What an HNH Nuclease Domain Asks of a Nanobody

The target is an HNH nuclease domain-containing protein from a Puniceicoccaceae bacterium; HNH domains are best known for cutting DNA. The binder is a nanobody, a single antibody domain that makes contact mainly through three loops, CDR1 to CDR3. Every structure and every verdict here comes from computed prediction; nothing has been measured in the lab.

Target sequence: MSELKRFPIKYIRDYIKKDYKLRDKCYICGSEKNLELHHLFSISQLFNEWCIKNKVIEIDTVEKITSLREKFAIDCKHSLDHHNLFTLCKAHHQRLHTIYGQRYSNHLAPKIKNWLDIQKEKHGK
Starting nanobody: QVQLQESGGGLVQPGGSLRLSCAASGSIADYMLLGWYRQPPGKQREWVATITRAGRLYYADSVKGRFAISRDNAKNTVYLQMNDLKPEDTAVYYCNAFRLMADSWGQGTQVTVSS

Predicted structure:
């Protein structure tokens, strides 16, 4: 069995993340060290929801995943764009996940965005 | 990121054709998605067609078989050939160039299909 049938999300993530870049500083504190990228909307959840809506059941060929990830990007580009990407130092990224969970539901994204902005304000940024 | 300018809109009778052009201020070759959207009167903007970096073409069901998207990377231009136009195609048409770190939109060009 191909890796594609077992782990299709890897092919989606690799496609979506190809062109993104970290900012040079943590959004919250301005630290230039140990920076990680946080997607406010989980690509995995976006893709799973998109598959349900589009009645996608099985992805078993390279031809299918290649067209599906392009269609996914077309349909979901607003959620995927840079306004929903945050560069965080490891400490603040870990704190976010301590508070909201490692795999929080995407409906929490507005609340988490508000938390990010409040933390940034506390640091005088 | 690039600046986009649409042209080629106008008034046309049902069954007619128009070709829209979208001139970019710089290279469009690296954009993940190049496309056309439209906003009918009193409605939200809706997707029409996309050409990907890899050259694959995607169309909304309502325009499939009648519209053809293309690009010329040497001229930094995206095209939408619209054939067999219907009153339902009346809208402001917008060009879009998207990559993860940039989302560029044109100002729009009016297409009116009326008998």
């Amino acid at each position: 069995m191909s890796e594609l049938k077992r782990f299709p999300i890897k092919y989606i993530r690799d496609y979506i993340k190809k062109d993104y870049k970290l900012r040079d500083k943590c959004y919250i504190c301005g630290s230039e060290k140990n920076l990680e990228l946080h997607h406010l909307f989980s690509i995995s959840q976006l893709f799973n929801e998109w598959c349900i809506k589009n009645k996608v059941i099985e992805i078993d060929t390279v031809e299918k995943i290649t067209s599906l990830r392009e269609k996914f990007a077309i349909d979901c580009k607003h959620s995927l764009d840079h306004h929903n990407l945050f560069t965080l130092c490891k400490a603040h990224h870990q704190r976010l996940h301590t508070i909201y969970g490692q795999r929080y539901s995407n409906h929490l994204a507005p609340k988490i965005k508000n938390w990010l902005d409040i933390q940034k304000e506390k640091h005088g940024k | 990121q690039v600046q986009l300018q649409e042209s080629g809109g106008g008034l046309v009778q049902p069954g007619g054709s128009l070709r829209l052009s979208c001139a970019a201020s710089g290279s469009i070759a690296d954009y993940m998605l190049l496309g056309w959207y439209r906003q009918p009167p009193g409605k939200q903007r809706e997707w029409v067609a996309t050409i990907t970096r890899a050259g694959r073409l995607y169309y909304a069901d309502s325009v499939k078989g009648r519209f053809a998207i293309s690009r010329d990377n040497a001229k930094n231009t995206v095209y939408l050939q619209m054939n067999d136009l219907k009153p339902e195609d009346t809208a402001v048409y917008y060009c879009n160039a998207f990559r993860l770190m940039a989302d560029s939109w044109g100002q729009g060009t009016q297409v009116t299909v009326s008998s």

Residues are counted straight along each chain as shown, not by an antibody numbering scheme.

In its predicted pose, the starting nanobody lies across two helical stretches of the target and the loops beside them. From CDR1, binder M32 rests on target Y15, and binder L33 sits against target A73 and I74. CDR2 gathers around an acidic residue, target E70: binder T52 and Y58 hydrogen-bond to it, and binder R56 forms a salt bridge with it. Nearby, binder R53 pairs with target D19 but also lies close to the like-charged K18. In CDR3, binder F98 covers target K77 and D81, L100 touches Y20 and L85, and M101 touches Y20 and H82. Binder D103 has a salt bridge with target K77 but sits near the like-charged D81.

Each trial alters the best design so far, called the parent. Substitutions that raise predicted affinity are carried forward; all others are dropped.

1. What happens when binder L33 becomes isoleucine, L33I? This CDR1 leucine packs against target A73 and I74, and the replacement is equally greasy and equal in size. The calculation strongly disfavors it, and the parent stays. The model no longer settles on a trustworthy pose, so there are no new contacts to read. Since only the branching of the side chain differs, shape may matter here as much as greasiness.

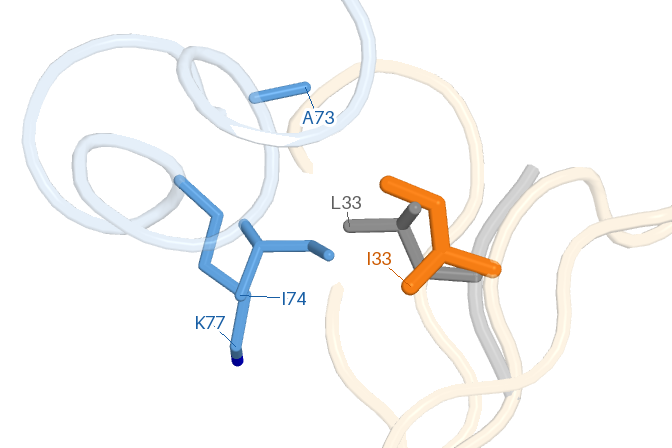
Close-up of L33I laid onto the earlier design's pose, with the old side chain in gray, the new one in orange and target residues A73, I74 and K77 in blue. These views use one predicted model apiece and draw its polar contacts as dashes; the description keeps to bonds found in a majority of the models.

2. How does the parent respond to T52I and M101F together? Binder T52, in CDR2, hydrogen-bonds to target E70 and packs on it; binder M101, in CDR3, lies on target Y20 and H82. Predicted affinity is far lower, and the parent is kept. The binding pose becomes too uncertain to interpret. The old contacts do not show which substitution is responsible, or why.

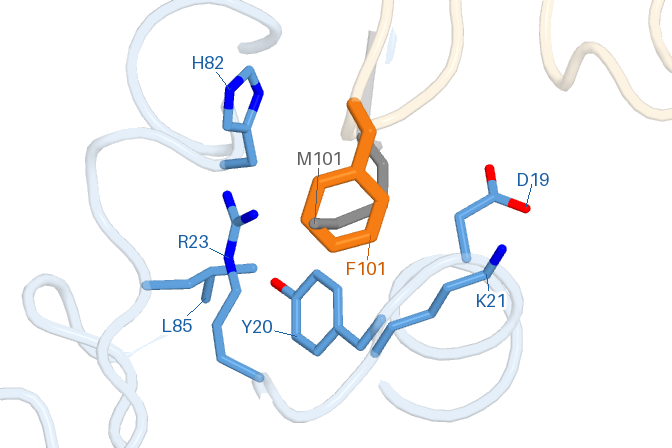
Close-up of M101F with target residues D19, Y20, K21, R23, H82 and L85.

3. What if CDR1 gains an acid while CDR3 keeps a greasy residue, through L33D and M101L? In the parent, binder L33 touches target A73 and I74, while binder M101 touches target Y20 and H82. This pair is heavily disfavored by the calculation and goes no further. No dependable placement emerges. A charged side chain against alanine and isoleucine is a plausible cost, though the trial does not separate the two substitutions.

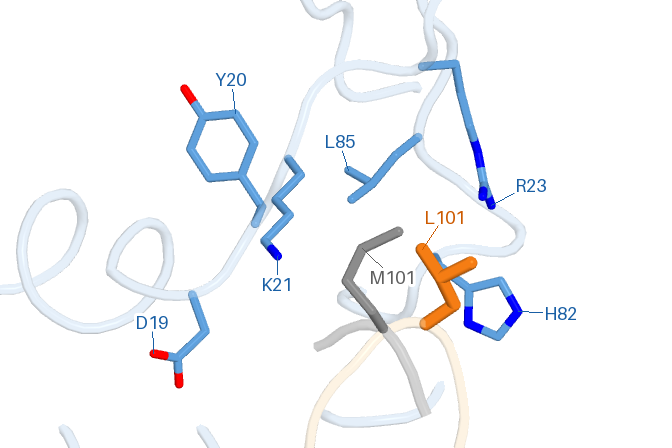
Close-up of M101L laid onto the earlier design's pose, with target residues D19, Y20, K21, R23, H82 and L85.

4. Can three positions change at once, with T52H, M101T and D103K? Binder T52 bonds to target E70, M101 covers target Y20 and H82, and D103 pairs with target K77 while lying near target D81. The answer is a much lower predicted affinity, so the parent remains. The model offers no reliable pose. D103K sets a positive charge where the parent's acid met a lysine, which may well contribute, but the blame cannot be divided among the three.

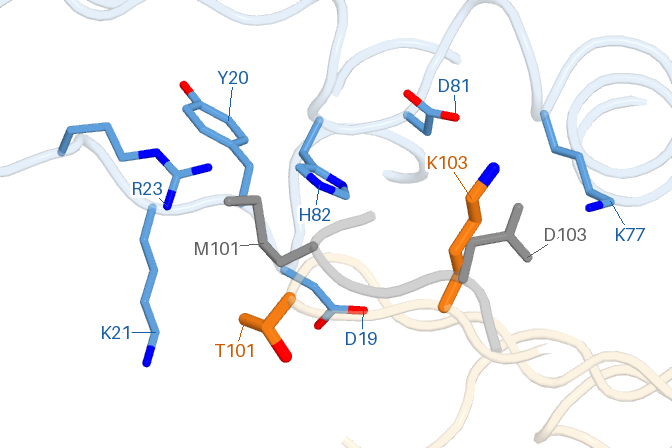
Close-up of M101T and D103K laid onto the earlier design's pose, with target residues D19, Y20, K21, R23, K77, D81 and H82.

5. What do M32L, L33M and M101N do as a set? Binder M32 rests on target Y15, its neighbor L33 on target A73 and I74, and M101 on target Y20 and H82. Again the calculation comes down hard against the variant, and the parent is unchanged. With no confident arrangement predicted, nothing can be said about new contacts. The parent's contacts neither explain the result nor single out one of the three.

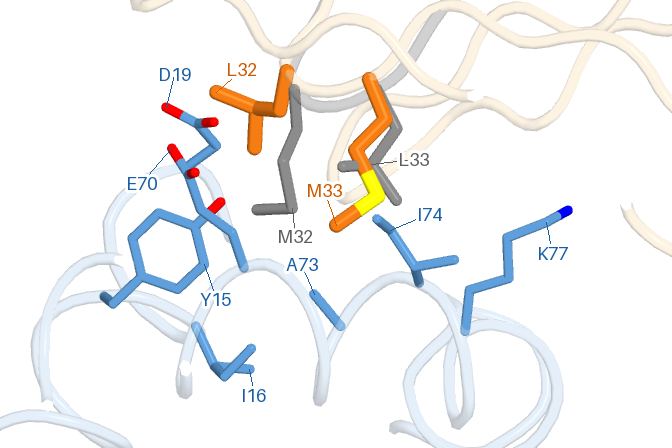
Close-up of L33M and M32L laid onto the earlier design's pose, with target residues Y15, I16, D19, E70, A73, I74 and K77.

6. How do two amides fare in CDR3, through M101Q and D103N? Binder M101 packs on target Y20 and H82; binder D103 has its salt bridge with target K77 and its uneasy closeness to target D81. Predicted affinity is higher, and both substitutions join the parent. Binder Q101 now packs on target Y20 and K21, and its side chain hydrogen-bonds to the backbone of K21. Binder N103 hydrogen-bonds to target D81, while binder F98 loses its contact with that residue. Removing a negative charge beside D81 probably helps, even at the price of the salt bridge, but the two changes are not tested apart.

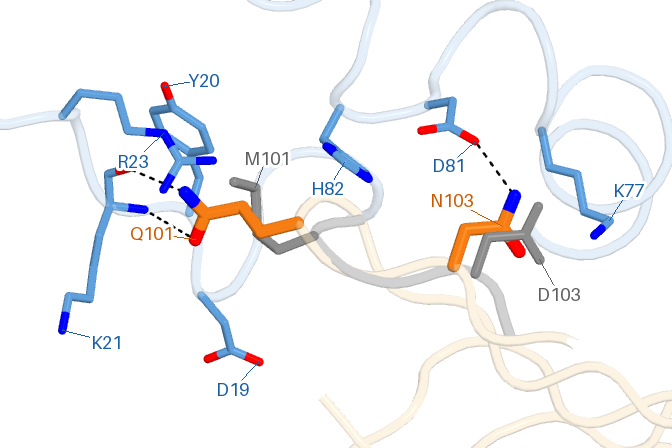
Close-up of M101Q and D103N with target residues D19, Y20, K21, R23, K77, D81 and H82.

7. Would histidine serve at the position asparagine now holds, as N103H? Binder N103 hydrogen-bonds to target D81. The substitution is strongly disfavored, and N103 stays. The predicted pose loses its certainty altogether. Histidine can also form hydrogen bonds, so its bulkier ring may be the difficulty.

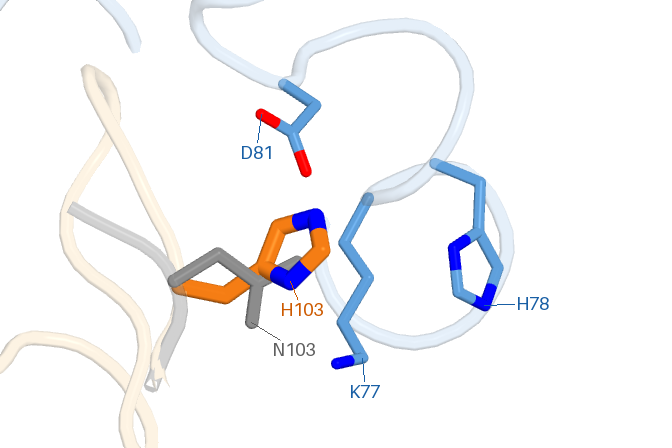
Close-up of N103H laid onto the earlier design's pose, with target residues K77, H78 and D81.

8. What follows if binder T52 gives up its hydroxyl, as T52V? That threonine both hydrogen-bonds to target E70 and packs on it. The calculation favors valine, which enters the parent. Binder V52 still packs on E70, but the hydrogen bond is gone. That bond therefore seems dispensable in this setting; the contacts alone do not account for the gain.

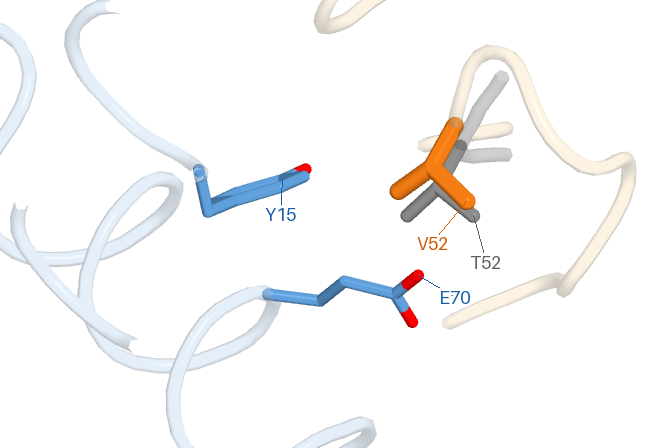
Close-up of T52V with target residues Y15 and E70.

9. Can arginine replace the tyrosine in Y58R? Binder Y58, in CDR2, hydrogen-bonds to target E70 and packs on E70, K71 and I74. Predicted affinity drops sharply, and the parent keeps its tyrosine. The whole pose shifts: binder R58 now forms salt bridges with target E58 and D60, while binder L33 loses K77 and Q101 loses its bond to the backbone of K21. Arginine's positive charge probably draws it to those acids, away from the contacts tyrosine made.

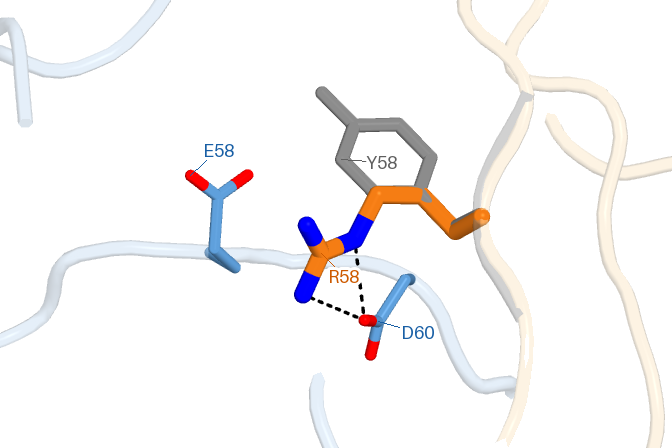
Close-up of Y58R, with the old binder laid onto the new pose and target residues E58 and D60.

10. What does trimming a CDR3 side chain do, as L100V? Binder L100 packs on target Y20 and L85. The variant has the higher predicted affinity, and V100 is carried forward. Valine touches target I16 and L85, giving up Y20, and shares a backbone-to-backbone hydrogen bond with H82. It remains greasy, which suits I16 and L85, but the contacts do not clearly show why the smaller residue comes out ahead.

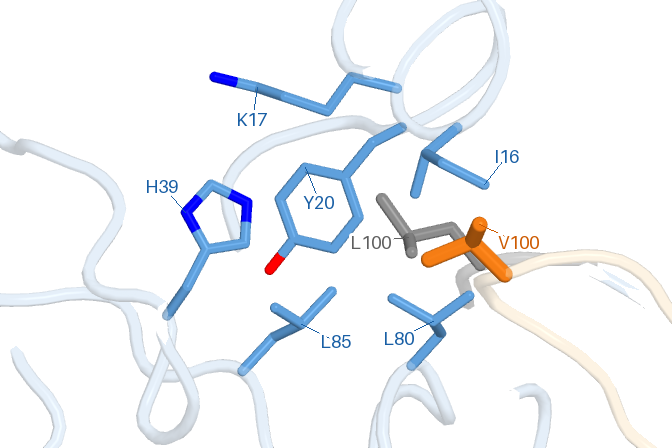
Close-up of L100V with target residues I16, K17, Y20, H39, L80 and L85.

11. Is the arginine at position 56 replaceable by an aromatic residue, as R56Y? In CDR2, binder R56 holds a salt bridge with target E70. The calculation rejects the change by a wide margin, so arginine remains. No firm pose is predicted. Tyrosine carries no positive charge to answer the glutamate, which is the likeliest reason.

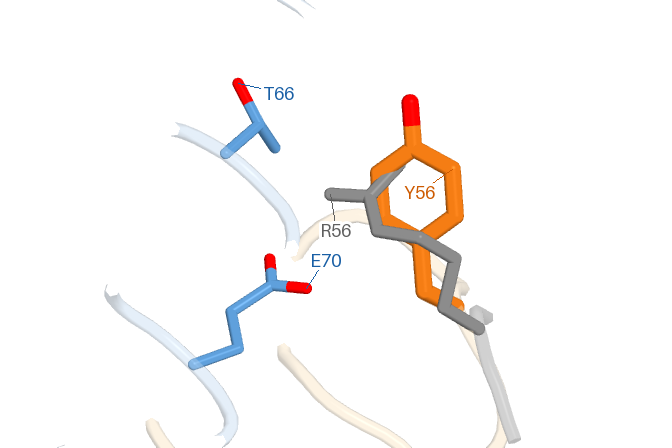
Close-up of R56Y with target residues T66 and E70.

12. What if R56Y is accompanied by D30E and L33G? Binder D30 sits at the edge of the interface, with only a marginal contact to target D19; L33 packs on target A73 and I74, and R56 pairs with target E70. Predicted affinity is again far lower, and none of the three is kept. The pose cannot be trusted. Loss of the arginine's charge could be enough by itself, given trial 11, and glycine also removes the greasy side chain at position 33.

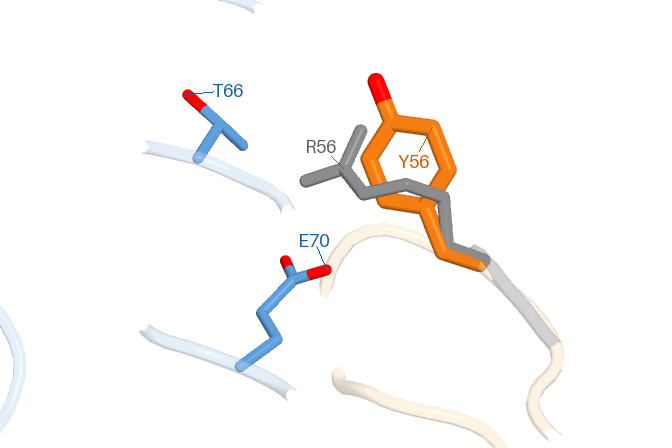
Close-up of R56Y, as made in this trial, laid onto the earlier design's pose, with target residues T66 and E70.

13. How does a large aromatic sit in CDR3, as V100W? Binder V100 packs on target I16 and L85 and shares a backbone hydrogen bond with target H82. The result is a lower predicted affinity, a plain loss rather than a collapse, and valine stays. Binder W100 keeps backbone bonding to H82 but packs on target D19 and Y20 instead of I16 and L85, and binder N103 loses its bond to target D81. Tryptophan is probably too big for the greasy site valine occupied.

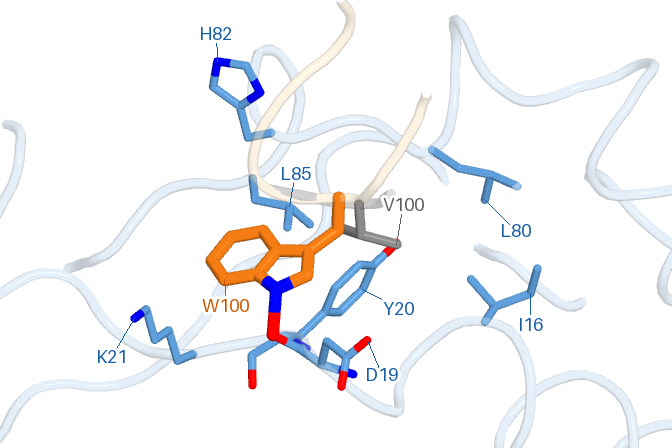
Close-up of V100W with target residues I16, D19, Y20, K21, L80, H82 and L85.

14. Could an acid take over beside a lysine, as F98D? Binder F98, in CDR3, packs on target K77 and L80. This is strongly disfavored by the calculation, and the phenylalanine stays. The model finds no pose it can support. An acid might attract K77, but it lacks the greasy surface that covers L80, a likely reason for the loss.

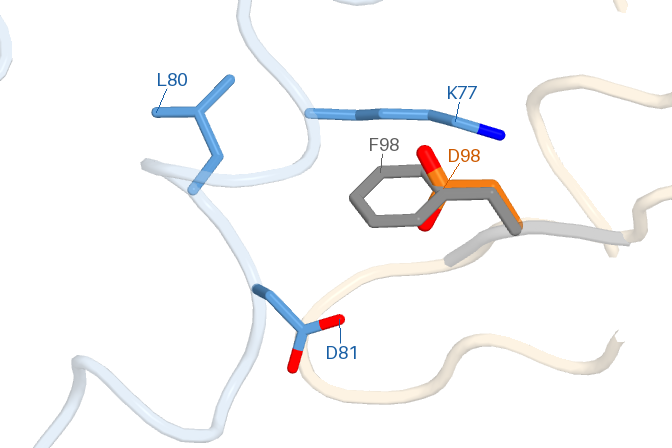
Close-up of F98D laid onto the earlier design's pose, with target residues K77, L80 and D81.

15. What do M32L, V100L and A102E bring together? Binder M32 packs on target Y15 and I16, V100 on target I16 and L85, and A102 only grazes target H82. Predicted affinity is higher, and all three enter the parent. Binder L32 keeps both of its predecessor's contacts. Binder L100 now reaches target I16, K17, Y20, H39, L80 and L85, while E102 still only grazes H82. Binder R53 also gains packing on target K18. The wider greasy contact at position 100 is a reasonable explanation, but no variant isolates it.

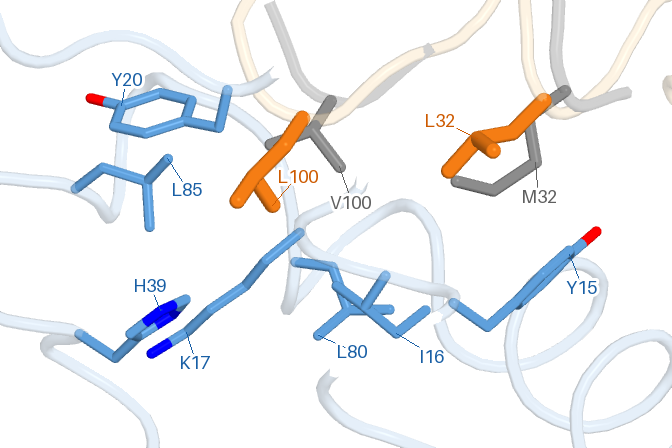
Close-up of V100L and M32L with target residues Y15, I16, K17, Y20, H39, L80 and L85.

16. Does a flat ring suit the same CDR3 position, as L100F? Binder L100 packs on target I16, K17, Y20, H39, L80 and L85. Phenylalanine brings a far lower predicted affinity, and leucine is retained. Binder F100 touches only I16, Y20 and L80, though it shares a backbone hydrogen bond with H82; binder L32 also loses I16. The ring probably fits this site less well than a compact, branched side chain.

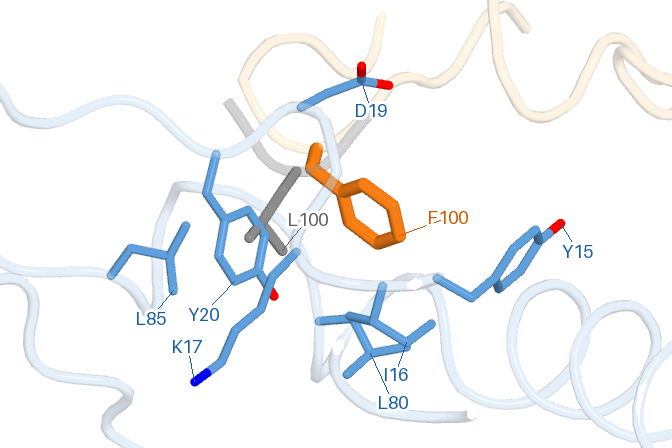
Close-up of L100F with target residues Y15, I16, K17, D19, Y20, L80 and L85.

The overall best is the parent formed in trial 15. It differs from the start by M32L, T52V, M101Q, A102E and D103N, with position 100 back to its original leucine. Its predicted affinity is far higher than the starting design's, and its modelled interface is confident.

Final nanobody: QVQLQESGGGLVQPGGSLRLSCAASGSIADYLLLGWYRQPPGKQREWVATIVRAGRLYYADSVKGRFAISRDNAKNTVYLQMNDLKPEDTAVYYCNAFRLQENSWGQGTQVTVSS

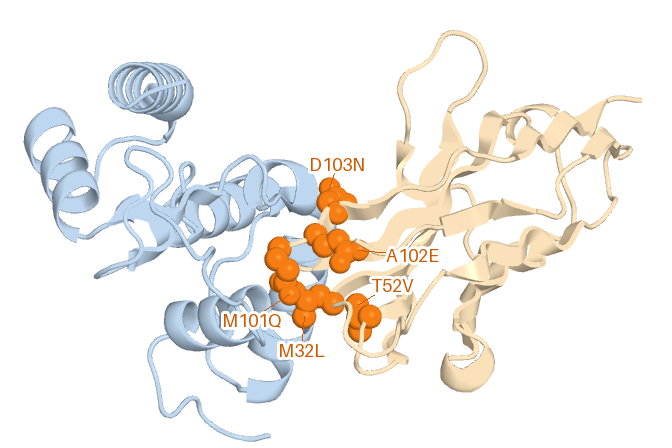
The whole final complex, with the target in pale blue, the binder in pale orange and the side chains that differ from the start as orange spheres.

What, then, does this target want from a binder? The predictions favor greasy side chains of the right shape over its greasy patches. At binder position 33, leucine is the choice to keep: isoleucine fails alone, and aspartate, methionine and glycine fail in combinations. At position 100, leucine or valine suits the site around target I16 and L85, while tryptophan and phenylalanine do not. Which of the two is better seems to depend on the rest of the design. Leucine at position 32 is accepted in the best design, and phenylalanine at 98 covers target K77 and L80 where an acid fails.

Around target E70, the predictions favor arginine at position 56 for its positive charge and tyrosine at 58 for its combined packing and hydrogen bonding. Position 52 needs no hydrogen bond there, since valine does better than threonine.

Near target D81, a small, neutral asparagine at position 103 looks best: histidine fails alone, and lysine fails in company. Glutamine at 101 belongs to the same successful pair, so its own share is unsettled, as is that of glutamate at 102. What the predictions advise against is bulky rings at 100, loss of positive charge at 56, and any casual change at 33.